The binder covers a patch of loops, short helices and strands where aromatic side chains lie beside acidic and polar ones. The target is a peptidase M15A C-terminal domain-containing protein from Actinomycetes, and the binder is a nanobody.

Target: MTAEAAEDFSQASLFIRSCSFAETHFGLNVNECNAPGAPARWGPVTPGAHSPNSFHYRGRAADLVGSEADMQRFVRWAIDTHLGELAELIHNPGGSVDSGHRVPPSFWGSAWGRHKGHVHFAI

Starting nanobody: DVQLVESGGGLVQPGGSLRLSCAASGRTFSIVGMGWFRQAPGKAREFVVAITIFGRIYDAVSLEGRFTISRDNAKNTVYLQINSLRPEDTAVYYCASAVAVNSLDDLGEEDFDYWGQGTLVTVSS

Backbone model:
């Protein structure tokens, strides 16, 4: 039997389940993610596009893209339900988290402006 | 404005350990992170380690974890513990502070707003 449609993430990490939820519930495209258990469509992680120590290269981050409303809804959901597990969550103007703490835009300085078109999500 | 004063440098033997201190004064409420750089003779200044106000630590990948940063929030002071000292660790060590984390997961000189004068560490037998 060829089973090419049914993905079952029920036993996956919180990170993978959250990316799947972003995709299925919020209609967001998941990009720049090569985490263990991630489907190929979420990758690749682009060489040279991120800093050398980026969570993207460590299989812990994804970039989520969609309508502004959907991105902001995801950010709100992630903060409301998983704040303590978030290593990084950044979306201008939707809000952001560093190391389990909500932080203001000034915390990120110039990086804040670089997150208008996507959500940076890491656990 | 923020002023940073390093201390604790000196002459040590290979294999030894040293603890550097950096005390911040002035507008310290604006600081979101503090860290350490070093500059060996004839080399560019390089990032060593930093810590944010929430305790997240940024390590230089090339330094193999021999450098440990800690923070005393009550004193606005960070410490650099250097273990298993090698002659190549000989450098001027600079403390720096940031009012924003401009680069997500890596920190360079451009991410730090205030700098100390440096303290010399010499490793020789």
């Amino acid at each position: 039997m060829t089973a090419e449609a049914a993905e079952d993430f029920s036993q996956a990490s919180l990170f993978i389940r959250s990316c799947s939820f972003a995709e299925t519930h919020f209609g967001l495209n998941v990009n720049e993610c090569n985490a263990p258990g991630a489907p190929a469509r979420w990758g690749p992680v682009t060489p040279g596009a991120h800093s050398p120590n980026s969570f993207h290269y460590r299989g812990r981050a994804a970039d989520l893209v969609g309508s502004e409303a959907d991105m902001q809804r995801f950010v709100r959901w992630a903060i409301d339900t998983h704040l303590g597990e978030l290593a990084e969550l950044i979306h201008n103007p939707g809000g952001s988290v560093d190391s389990g703490h909500r932080v203001p835009p000034s915390f990120w300085g110039s990086a804040w402006g670089r997150h208008k078109g996507h959500v940076h999500f890491a656990i | 404005d923020v002023q940073l004063v390093e201390s604790g440098g000196g002459l040590v033997q290979p294999g030894g350990s040293l603890r550097l201190s950096c005390a911040a004064s002035g507008r310290t409420f604006s600081i979101v992170g503090m860290g350490w750089f070093r500059q060996a003779p004839g080399k560019a200044r390089e990032f060593v380690v930093a810590i944010t106000i929430f305790g997240r630590i940024y390590d230089a990948v090339s330094l193999e974890g021999r450098f440990t940063i800690s923070r005393d929030n009550a004193k606005n002071t960070v410490y650099l513990q250097i273990n298993s000292l090698r002659p190549e660790d000989t450098a001027v060590y600079y403390c720096a502070s940031a009012v924003a984390v401009n680069s997500l997961d890596d920190l360079g000189e451009e991410d730090f707003d205030y700098w100390g004068q440096g303290t010399l560490v010499t490793v020789s037998s």

Numbering is sequential along each chain. At the start, the nanobody's CDR2 loop meets target Glu88, Asp98 and Phe107, while CDR3 reaches from target Asn53 to Trp108. Each mutant is compared with the reference, the best design so far, and every swap is in the binder. All structures and outcomes here are computed, with no experimental check.

## Mutant 1

What happens with Tyr58 to Asn, Asp105 to Glu and Leu107 to Tyr?

Prediction: Computed binding goes up, and this becomes the reference. The longer Glu105 lies against target Ser54, Phe55 and Glu88, but lacks the aspartate's hydrogen bond to the Phe55 backbone. Asn58 grazes target Phe55, and Tyr107 makes no lasting contact. No single swap can take the credit.

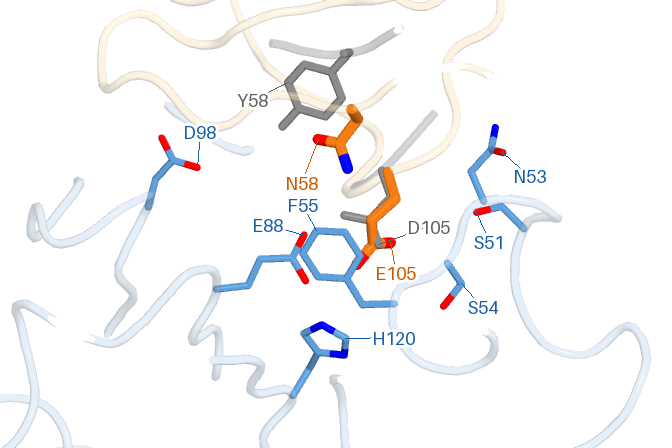
Asp105 to Glu and Tyr58 to Asn near target Phe55 and Glu88, with old side chains gray, new ones orange and target residues blue. The close-ups each come from a single predicted structure, whose polar contacts are dashed; the text follows the consensus of the predictions, so the two can differ.

## Mutant 2

How do Ile53 to Leu, Phe54 to Met and Arg56 to Glu fare?

Prediction: The mutant is predicted to bind far more weakly, with no reliable placement. Arg56 forms salt bridges with target Glu88 and Asp98, so a glutamate there probably meets repulsion. Losing the Phe54 ring may add to the cost.

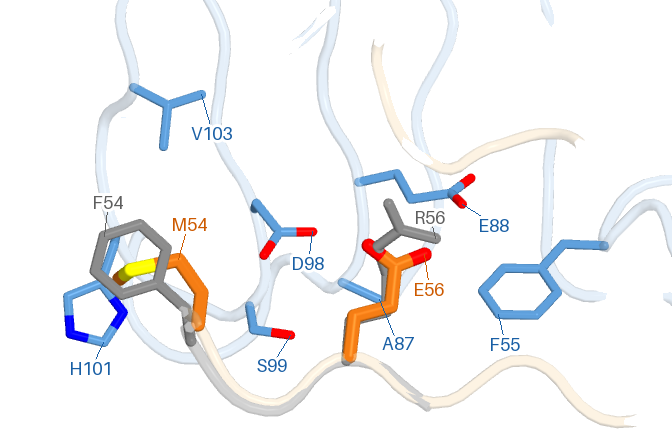
Arg56 to Glu and Phe54 to Met, overlaid on the reference pose near target Glu88, Asp98 and His101.

## Mutant 3

What about Ala100 to Asn, Ser103 to Gly and Glu105 to Ile?

Prediction: Computed binding drops sharply, and the pose is uncertain. Ala100 and Ser103 only brush the target. Isoleucine may suit the partly polar surroundings of Glu105 poorly, and glycine may loosen the loop.

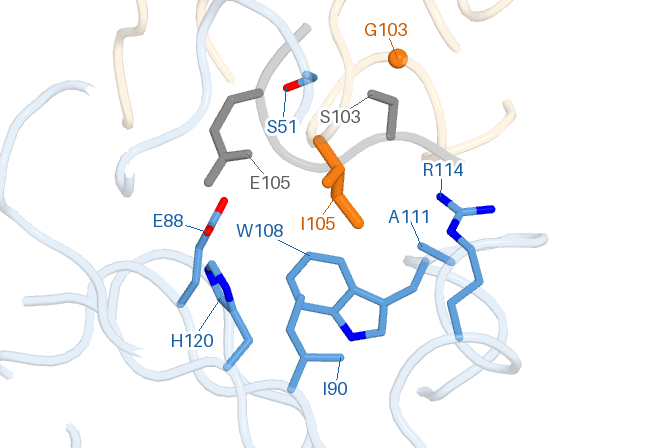
Glu105 to Ile and Ser103 to Gly near target Ser51, Glu88 and Arg114.

## Mutant 4

What does Glu105 to Thr do alone?

Prediction: This mutant is predicted to bind much worse and has no dependable pose. Although it removes a negative charge near target Glu88, short, branched threonine may be unable to reproduce the packing against target Ser54 and Phe55.

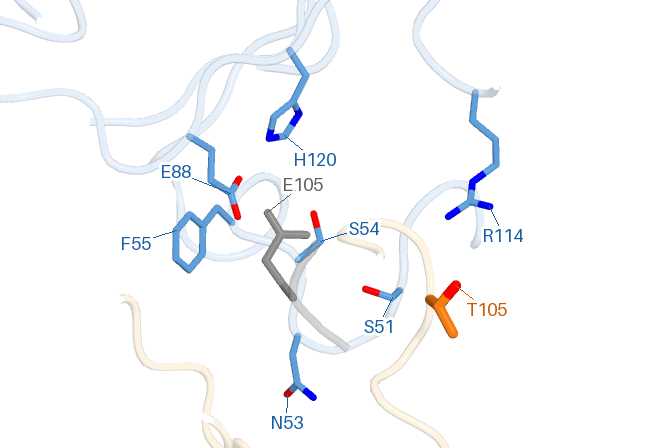
Glu105 to Thr, overlaid on the reference pose near target Ser54, Phe55 and Glu88.

## Mutant 5

What follows from Phe54 to Thr, Asp59 to Ile and Asn102 to Leu?

Prediction: Computed binding falls steeply, leaving no trustworthy pose. The swaps remove a ring resting on target His101, Val103 and Phe107, a salt bridge to target Arg58, and an amide that hydrogen-bonds to target Ser110. Any of these losses could matter.

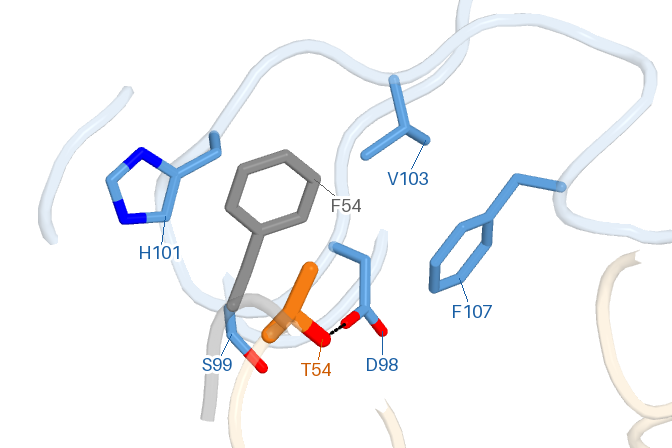
Phe54 to Thr near target His101, Val103 and Phe107.

## Mutant 6

How does Phe54 to Tyr compare?

Prediction: It is predicted to bind more tightly and is carried forward. Tyrosine keeps the contacts with target His101, Val103 and Phe107 and adds Asp98. Its hydroxyl plausibly suits the polar rim of this patch.

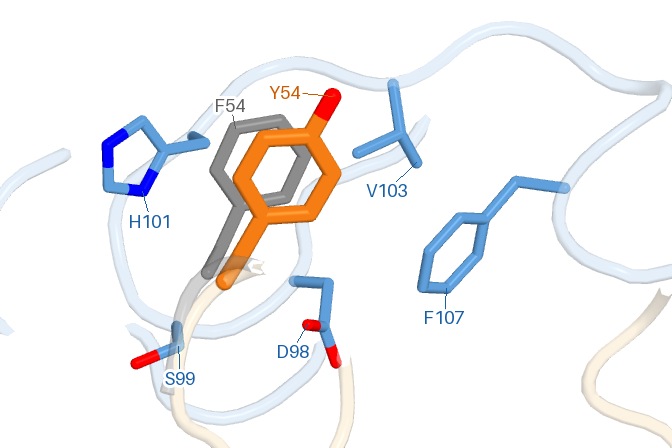
Phe54 to Tyr near target Asp98, His101 and Phe107.

## Mutant 7

What comes of Thr52 to Pro, Tyr54 to Lys and Gly55 to Gln?

Prediction: Computed binding goes far down, with no settled pose. Proline cannot supply the hydrogen bond from Thr52 to target Asp98, and lysine offers no ring to target Phe107. Replacing glycine may also strain the loop.

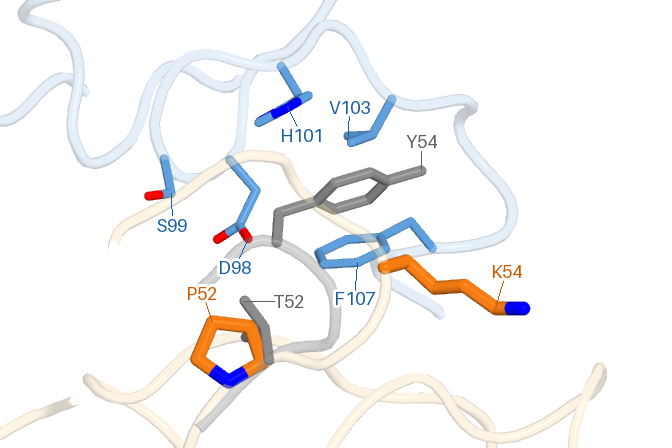
Tyr54 to Lys and Thr52 to Pro, overlaid on the reference pose near target Asp98 and Phe107.

## Mutant 8

Does Glu105 to His change anything?

Prediction: The mutant is predicted to bind more weakly. In the current reference, Glu105 only grazes target Ser51, whereas histidine lies along target Asn53, Ser54 and Phe55 and hydrogen-bonds to Glu88. Binder Asn102, however, loses a hydrogen bond to target Ser110, which may outweigh those gains.

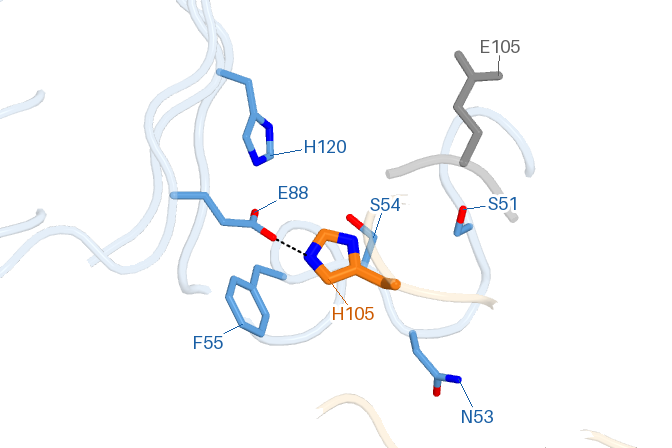
Glu105 to His near target Phe55 and Glu88, with the old binder overlaid on the new pose.

## Mutant 9

What is the effect of Val101 to Thr?

Prediction: Computed binding drops heavily, and no convincing pose emerges. Val101 rests against target Phe107 and Trp108 and shares a backbone hydrogen bond with Phe107. Threonine has a similar shape, but its hydroxyl is probably costly to bury against these rings.

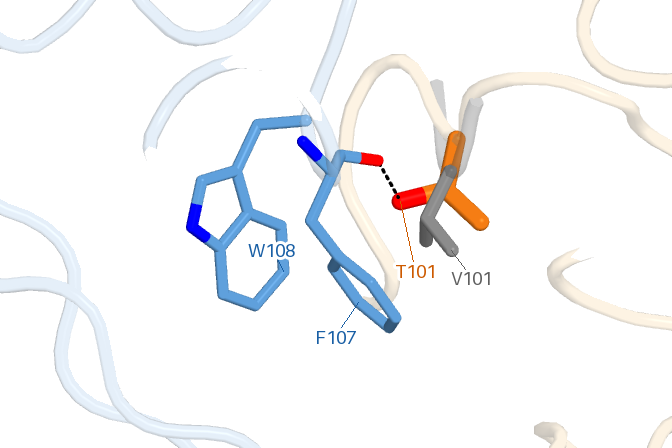
Val101 to Thr beside target Phe107 and Trp108.

## Mutant 10

How does Asp106 to Leu fare?

Prediction: It is predicted to bind better and becomes the reference. Asp106 by now only brushes target Ser51, and leucine makes no persistent contact. The benefit may be indirect: binder Arg56 gains contact with target Ala87, and Asn58 gains a hydrogen bond to target Asn53 as binder Val61 loses one.

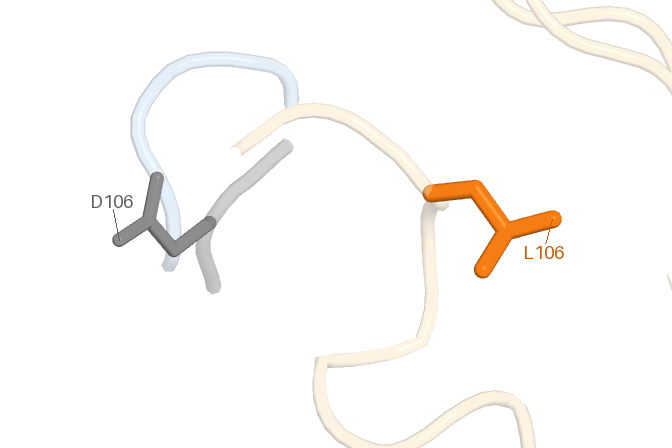
Asp106 to Leu, with the old binder overlaid on the new pose and no target residue close enough to draw.

## Mutant 11

And Leu106 to Pro?

Prediction: Computed binding goes up, so proline stays. The backbone here now hydrogen-bonds to target Asn53, while binder Asp59 loses its bond to that residue. Binder Glu105 bonds to target Ser51 through its backbone instead of its side chain. Proline may hold the loop in a suitable shape.

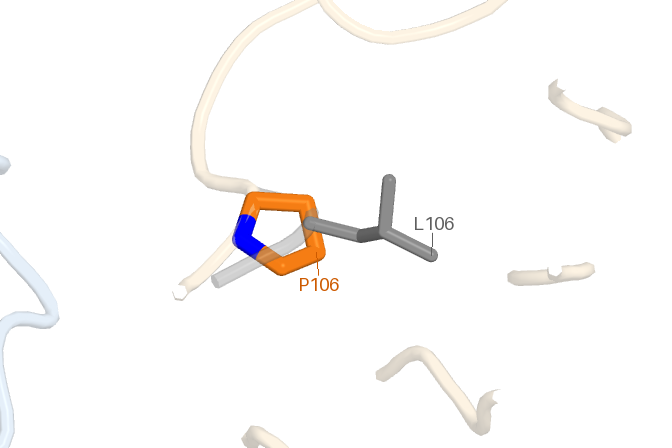
Leu106 to Pro, with no target residue close enough to draw.

## Mutant 12

What does Val99 to Thr do?

Prediction: This mutant is predicted to bind worse. Valine has no stable target contact and threonine merely skims target Ser106, so the contacts do not explain the decline.

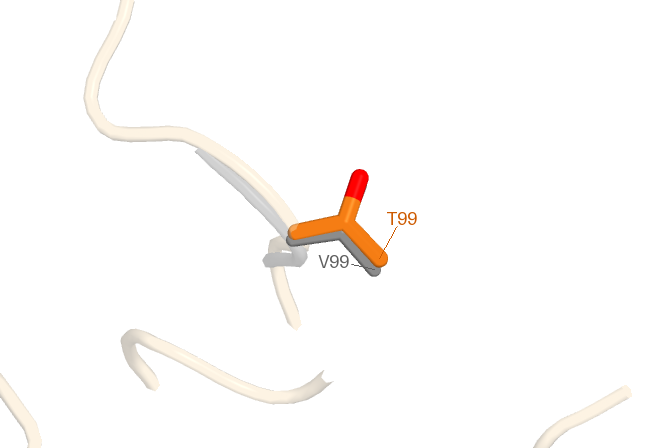
Val99 to Thr, with no target residue in drawing range.

## Mutant 13

What happens with Ile53 to Lys, Val99 to Thr and Glu109 to Asp?

Prediction: Computed binding goes down a long way. Lys53 grazes target Phe107 as isoleucine does, and the other two positions lack lasting contacts before and after. Some contacts even appear elsewhere, leaving the loss unexplained.

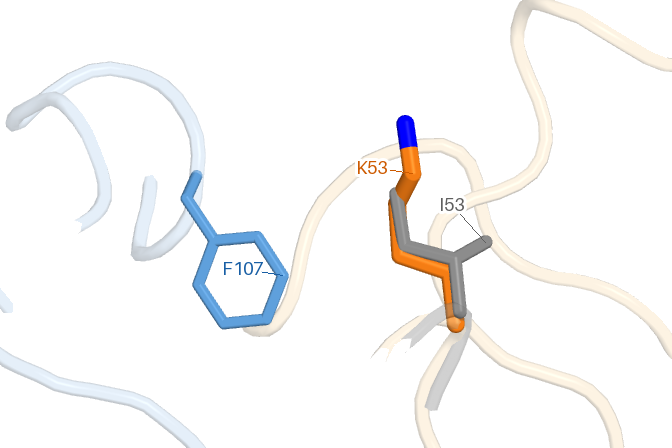
Ile53 to Lys beside target Phe107.

## Mutant 14

What about Gly33 to Leu, Ile53 to Lys and Val99 to Thr?

Prediction: The mutant is predicted to bind more tightly, and all three swaps are kept. Neither Leu33 nor Lys53 holds a target contact, and Thr99 only skims target Ser106. Since the other two swaps also occur in mutant 13, Leu33 may be supporting the loops from within, but it is never tested alone.

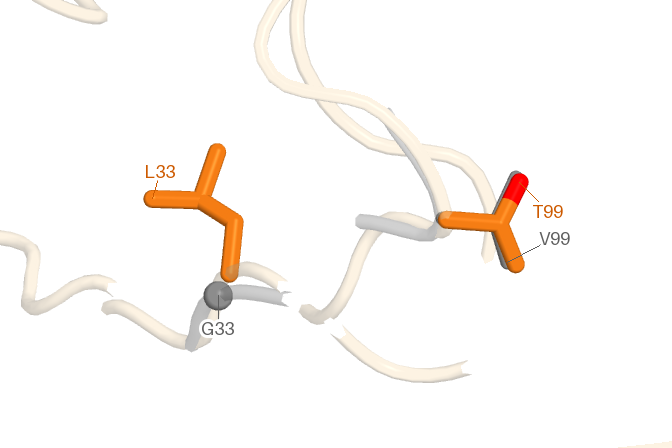
Val99 to Thr and Gly33 to Leu, with no target residue in drawing range.

## Mutant 15

How do Tyr54 to Phe, Ile57 to Thr and Pro106 to Asp compare?

Prediction: Together they are predicted to bind far worse. Positions 54 and 57 keep their contacts, and Asp106 meets target Ser51, Pro52 and Asn53. However, binder Leu104 trades target His115 for Ile90, and binder Glu105 loses a hydrogen bond to the target Phe55 backbone, suggesting an unfavorable shift in CDR3.

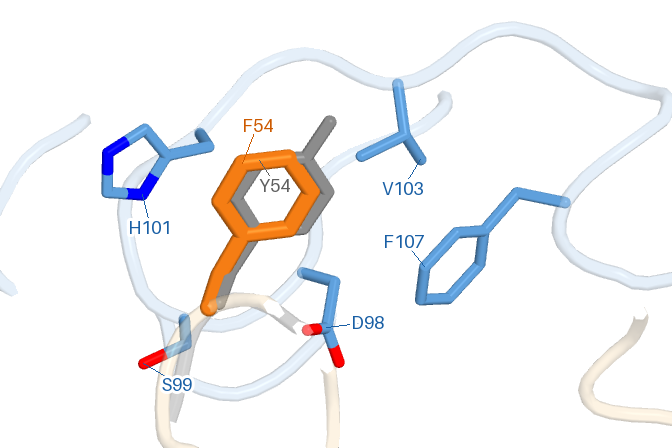
Tyr54 to Phe near target His101, Val103 and Phe107.

## Mutant 16

What follows from Tyr107 to Leu?

Prediction: Computed binding falls sharply. In this reference Tyr107 lies against target Ser51 and Pro52, and so does leucine, so the contacts alone give no reason. A flat ring may stack better on the proline.

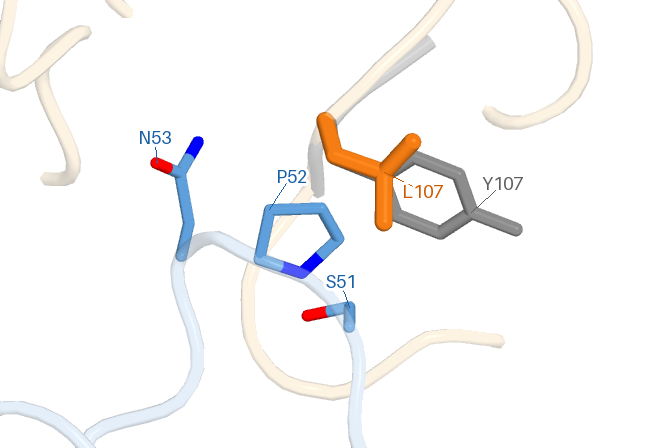
Tyr107 to Leu near target Ser51, Pro52 and Asn53.

## What the predictions favor

The best design is mutant 14, predicted to bind far more tightly than the start. It carries Leu33, Lys53, Tyr54, Asn58, Thr99, Glu105, Pro106 and Tyr107.

Final nanobody: DVQLVESGGGLVQPGGSLRLSCAASGRTFSIVLMGWFRQAPGKAREFVVAITKYGRINDAVSLEGRFTISRDNAKNTVYLQINSLRPEDTAVYYCASATAVNSLEPYGEEDFDYWGQGTLVTVSS

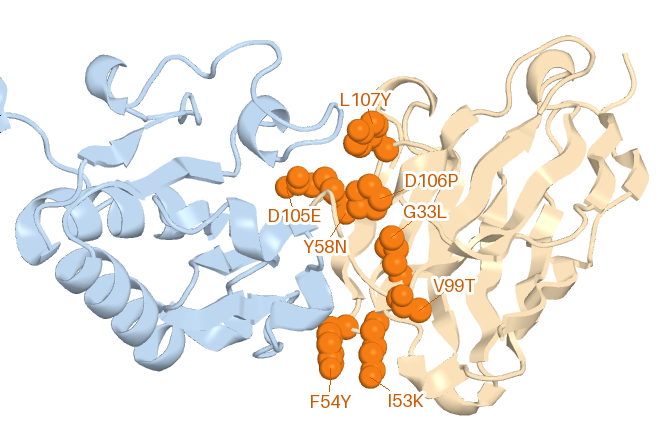
The final complex, with the target pale blue, the binder pale orange and side chains that differ from the start as orange spheres.

The predictions favor nonpolar packing around target Phe107 and Trp108, supplied by binder Val32, Val101, Leu104 and a ring at 54, preferably tyrosine. Polar partners surround this core: binder Arg56 pairs with target Glu88 and Asp98, binder Thr52 with target Asp98, binder Asp59 with target Arg58, and binder Asn102 with target Ser110. These polar residues change only within groups of swaps, so their individual worth is uncertain.

Along the target loop from Ser51 to Ser54, the predictions favor binder Glu105, Pro106 and Tyr107. They argue against threonine at 101, threonine or histidine at 105, leucine at 107 and, less directly, an acid at 56 or a nonaromatic residue at 54. Swaps with little target contact, such as those at 53 and 99, need judging in combination, because their computed outcome varies with the swaps that accompany them.